# A nanobody against methylmalonyl-CoA epimerase

The target is methylmalonyl-CoA epimerase from Myxococcia, an enzyme that interconverts the two epimers of methylmalonyl-CoA.

Target sequence: MTVRAKGLDHVAIVVRDLEESIPLWRDALGLELTHVEEVPEQAVKTAIFGHGMGRVELICPTTQDSGVAKFLTSRGEGLHHVCIEVEDIESAMDSLRKAGAPLIDKEPRPGAGGARVAFVHPKGMRGVLTELRQGPPDPATPVSGGGRRRP

Starting nanobody: QVQLVESGGGLVQAGGSLTLSCVASGRNIRSYLIGWFRQAPGKEREFVAAIIWLVKLTNYADSVKGRFTISRDDAKNTVYLQMNSLKPEETAVYYCAAGRPSGSPSNPENYDYWGQGTQVTVSS

The site runs from a target helix (L18 to R26) through a loop (L31 to L33) into a strand (T34 to E38), with K45 nearby. Numbering is sequential along each chain, with no antibody scheme applied. Nothing here is assayed: all structures and effects on binding are model predictions. Each candidate mutates the running best and is compared with it.

## Along the target's loop and strand

What happens with L57->A in the binder's CDR2 and S102->G and G103->N in CDR3?

Result: The candidate is expected to be a much weaker binder, and it has no reliable pose. L57 normally rests against target E19, I22 and P23, while S102 lies on E32 and T34 and pairs backbones with L33. Trimming both side chains may remove too much support, though the three mutations cannot be separated.

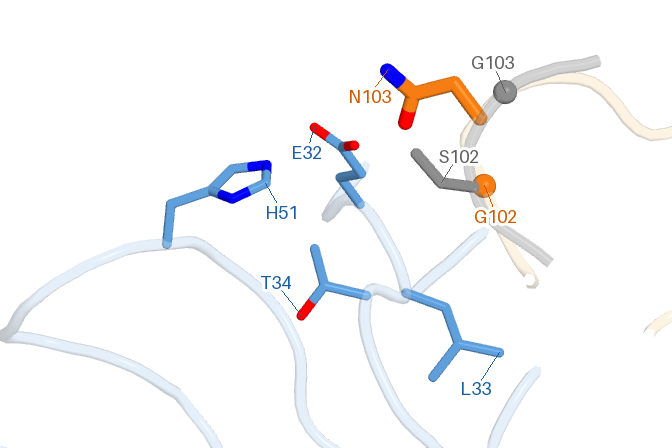
S102->G and G103->N near target E32, L33 and T34, with old side chains gray, new ones orange and target residues blue. These views use one predicted model apiece and draw its polar contacts as dashes; the text counts only contacts that most of the models share.

How does S31->T in CDR1 fare?

Result: It is predicted to destabilize the complex. Threonine still packs against target V36 but loses serine's hydrogen bond to that residue's backbone. Its extra methyl group may turn the hydroxyl away.

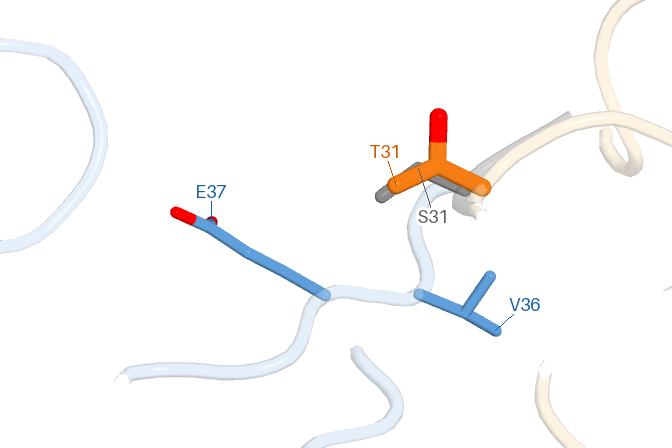
S31->T beside target V36 and E37.

What does P101->V do in CDR3?

Result: The modelled interaction gets stronger, and this candidate becomes the running best. Proline touches only target L33, whereas valine also reaches T34 and H35. The branched, nonpolar side chain probably covers the strand better, even though neighbouring S102 now makes only faint contact.

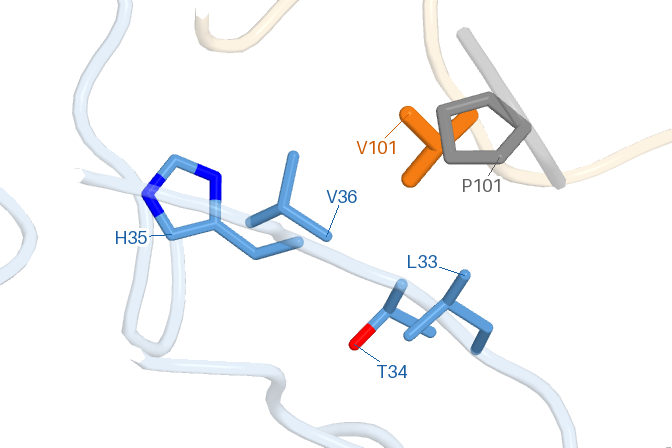
P101->V with target L33 through V36.

What follows from R27->F in CDR1 with V101->N and S102->Y in CDR3?

Result: The candidate is far inferior by the score, and its placement is uncertain. R27 has no lasting target contact to lose. Polar asparagine may spoil the packing of V101 on target L33 to H35, or tyrosine may crowd the position next door.

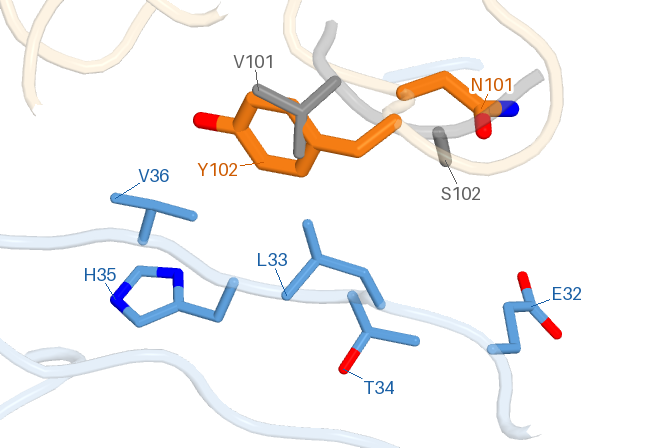
V101->N and S102->Y near target E32 through V36.

And S102->N alone?

Result: Predicted affinity is essentially unchanged, so serine stays. Asparagine turns a glancing contact into packing on target E32 and T34, plus a hydrogen bond to E32. That bond may merely replace one with water.

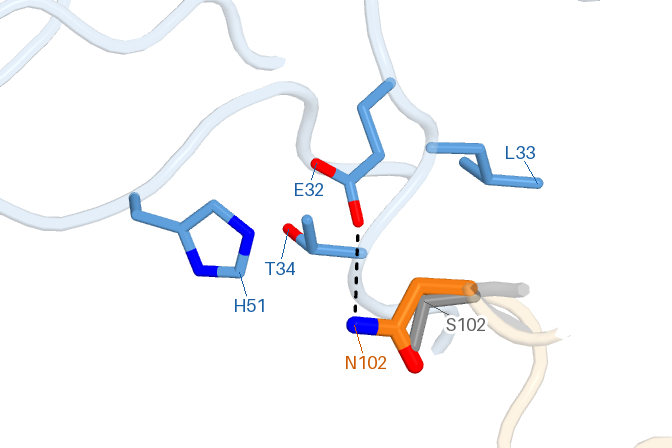
S102->N beside target E32, L33 and T34.

## CDR2 and the neighbouring loops

How does I52->L in CDR2 compare?

Result: This mutation is expected to reduce affinity. Isoleucine sits against target V36, but leucine leaves it and only brushes R26 and L33. Binder K56 also loses its salt bridge to target E19, while S102 gains packing on E32. Since the two side chains are isomers, branching seems to matter here.

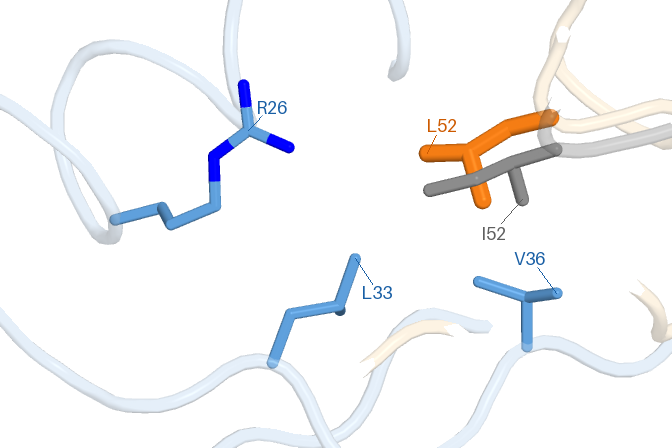
I52->L among target R26, L33 and V36.

What about S31->I in CDR1 with I52->M and V55->F in CDR2?

Result: The modelled interaction gets much weaker, with no dependable pose. Isoleucine cannot make the side-chain hydrogen bond of S31 to target V36, and methionine reshapes the I52 contact with that same residue. Phenylalanine may be too bulky where V55 meets target L18 and I22. Any of these could be responsible.

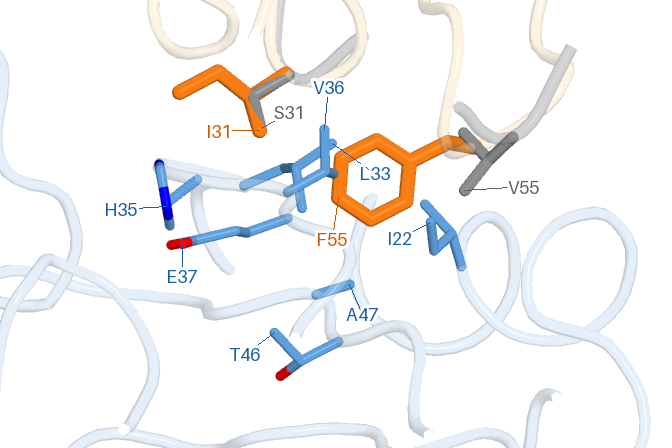
V55->F and S31->I, laid onto the earlier design's pose, near target I22, L33 and V36.

What comes of S31->Y in CDR1 with K56->R and L57->R in CDR2?

Result: A much weaker binder is expected, and no trustworthy pose emerges. Arginine could in principle keep the K56 salt bridge to target E19. However, the candidate also puts a charge where L57 meets nonpolar target I22, and a large ring where S31 bonds to V36.

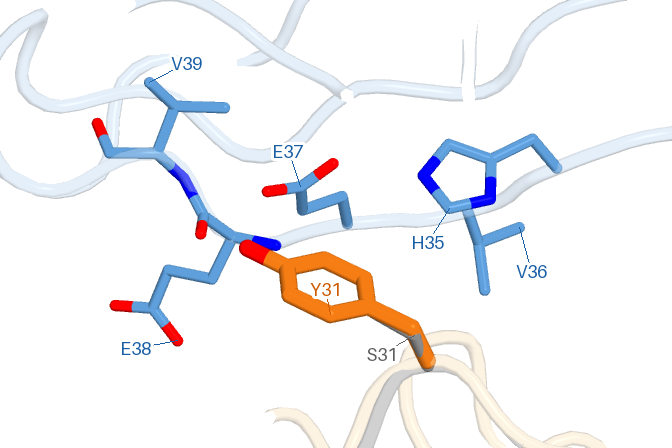
S31->Y, laid onto the earlier design's pose, beside target H35 through V39.

How do V55->S and L57->A in CDR2 fare with R100->A in CDR3?

Result: They are predicted to destabilize the complex severely, leaving its geometry unresolved. V55 and L57 together cover target L18, E19 and I22, while R100 has no steady partner. Lost hydrophobic contact with the helix is a plausible cause.

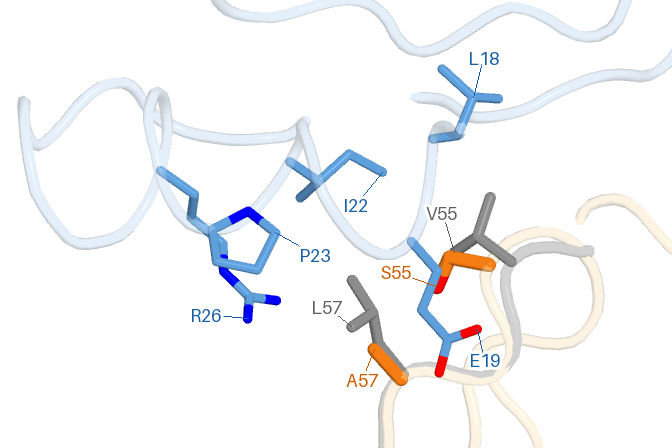
V55->S and L57->A, laid onto the earlier design's pose, facing target L18, E19, I22 and P23.

## CDR3 and its surroundings

What does R100->K do in CDR3?

Result: The candidate is about level by the score and is not kept. Both side chains are positive and neither holds a target contact, so the interface has little reason to change.

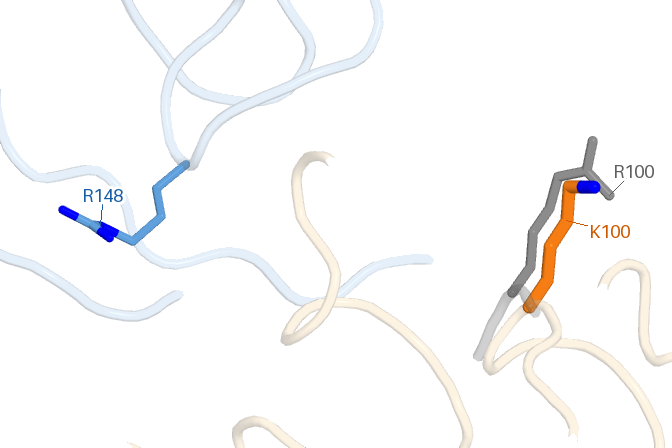
R100->K with target R148.

What happens when R27->I in CDR1 joins V101->L and S102->T in CDR3?

Result: Affinity is expected to fall sharply, and the pose is undetermined. Of the three original residues, only V101 packs firmly, on target L33 to H35. Leucine is also nonpolar, so its shape may be at fault, but the other mutations could equally contribute.

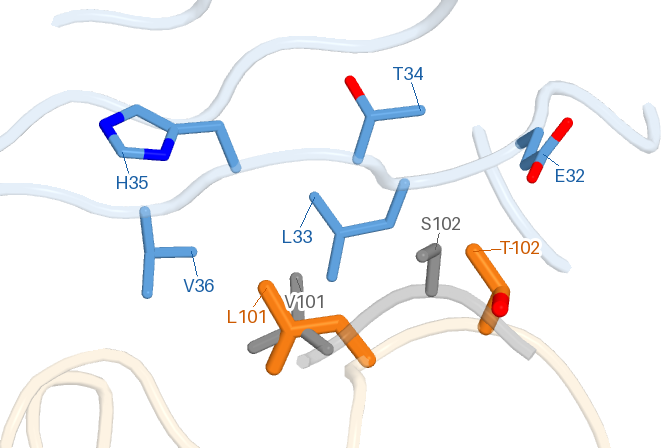
V101->L and S102->T near target E32 through V36.

What do S102->N and G103->N do together in CDR3?

Result: The pair is predicted to stabilize the complex and joins the running best. Glycine has no steady contact, whereas N103 packs against target R26 and E32 and hydrogen-bonds to the backbone of L31 and L33. N102 only grazes L33, and binder L57 regains target P23.

Since S102->N alone is neutral, N103 probably supplies the gain, its amide suiting the exposed backbone. It may depend on its neighbours, as G103->N also appears in the much inferior first candidate.

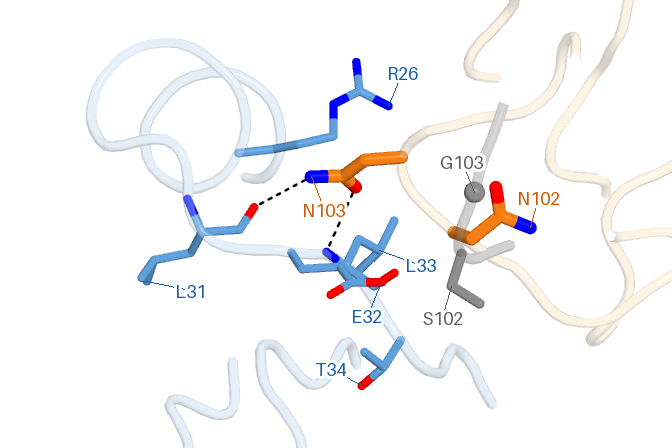
G103->N and S102->N with target R26 and L31 through T34.

How does L57->I in CDR2 fare with S104->R and D112->R in CDR3?

Result: The candidate is expected to be a stronger binder, and all three mutations carry forward. The contacts do not explain why. I57 keeps target E19 and I22 but loses P23, R104 newly skims E32, and position 112 remains out of contact. Added positive charge may suit this glutamate-rich site, though no mutation is isolated.

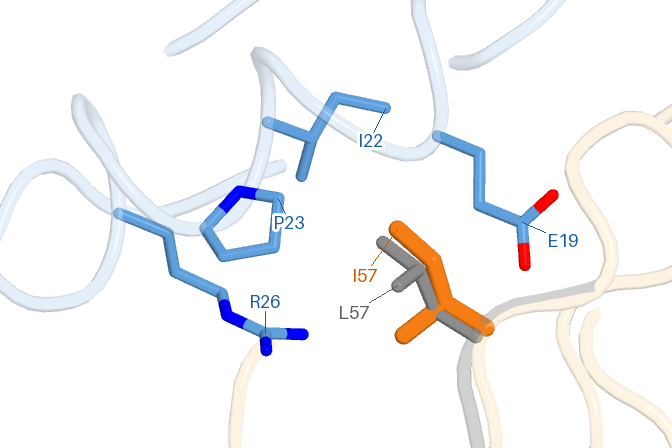
L57->I against target E19, I22, P23 and R26.

## Around binder position 54

What is the effect of L54->H in CDR2 with N102->Y in CDR3?

Result: The modelled interaction weakens greatly, and no pose is convincing. L54 spans target V36, E37, E38 and K45, a surface that the more polar histidine may fit poorly. Tyrosine also replaces a small residue at the edge of target E32 and L33, so the cause is ambiguous.

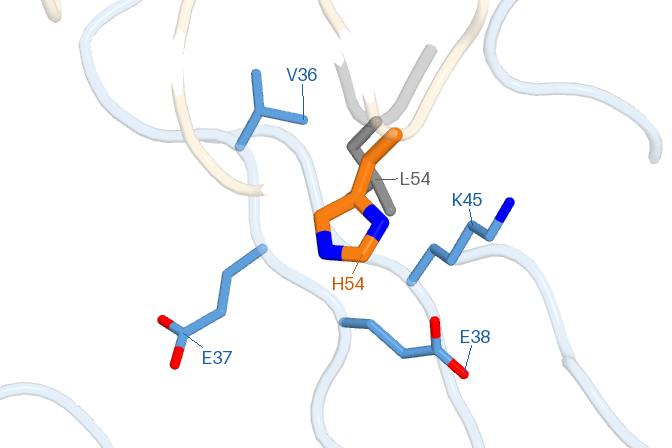
L54->H near target V36, E37, E38 and K45.

And Y32->S in CDR1 with L54->N in CDR2?

Result: This candidate is far inferior by the score. The pose shifts, and N54 trades leucine's broad packing for a backbone hydrogen bond to target K45. That lost packing is a likely cause. Binder position 32 has no steady target contact either way, but its tyrosine might support the loops.

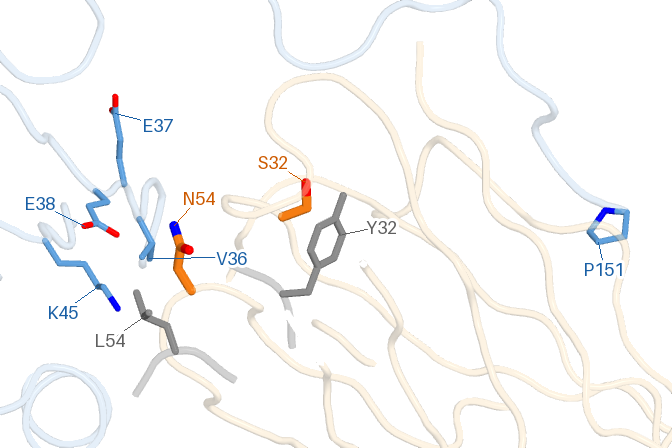
L54->N and Y32->S with target V36, E37, E38 and K45.

## The resulting interface

The overall best carries L57->I, P101->V, S102->N, G103->N, S104->R and D112->R. It is far superior to the start by the score, and its interface is predicted with confidence.

Final nanobody: QVQLVESGGGLVQAGGSLTLSCVASGRNIRSYLIGWFRQAPGKEREFVAAIIWLVKITNYADSVKGRFTISRDDAKNTVYLQMNSLKPEETAVYYCAAGRVNNRPSNPENYRYWGQGTQVTVSS

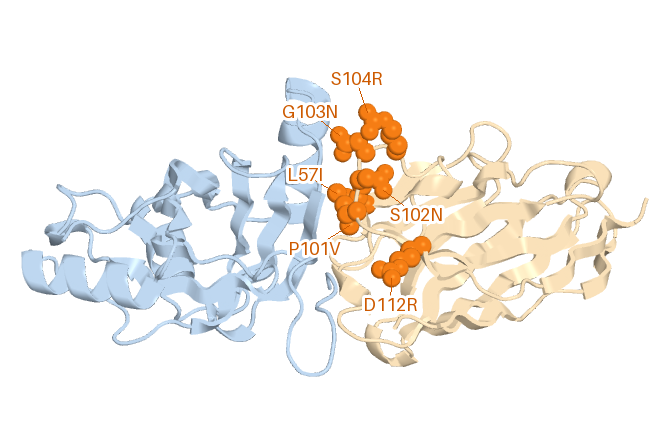
The whole final complex, target pale blue and binder pale orange, with side chains that differ from the start as orange spheres.

## What does this target want from a binder?

The predictions favor aliphatic side chains in CDR2: I52 on target V36, L54 across V36 to E38 and K45, and V55 with I57 on the helix around I22. In CDR3 they favor V101 on target L33. Small polar groups serve the target's backbone, with binder S31 bonding to V36 and N103, alongside N102, bonding to L31 and L33. Extra positive charge in CDR3 may help.

The predictions argue against even the conservative mutations S31->T and I52->L. With less certainty, because the evidence comes from combined mutations, they also discourage polar or shortened side chains at binder positions 54, 55, 57 and 101, and aromatic bulk at 31, 55 and 102.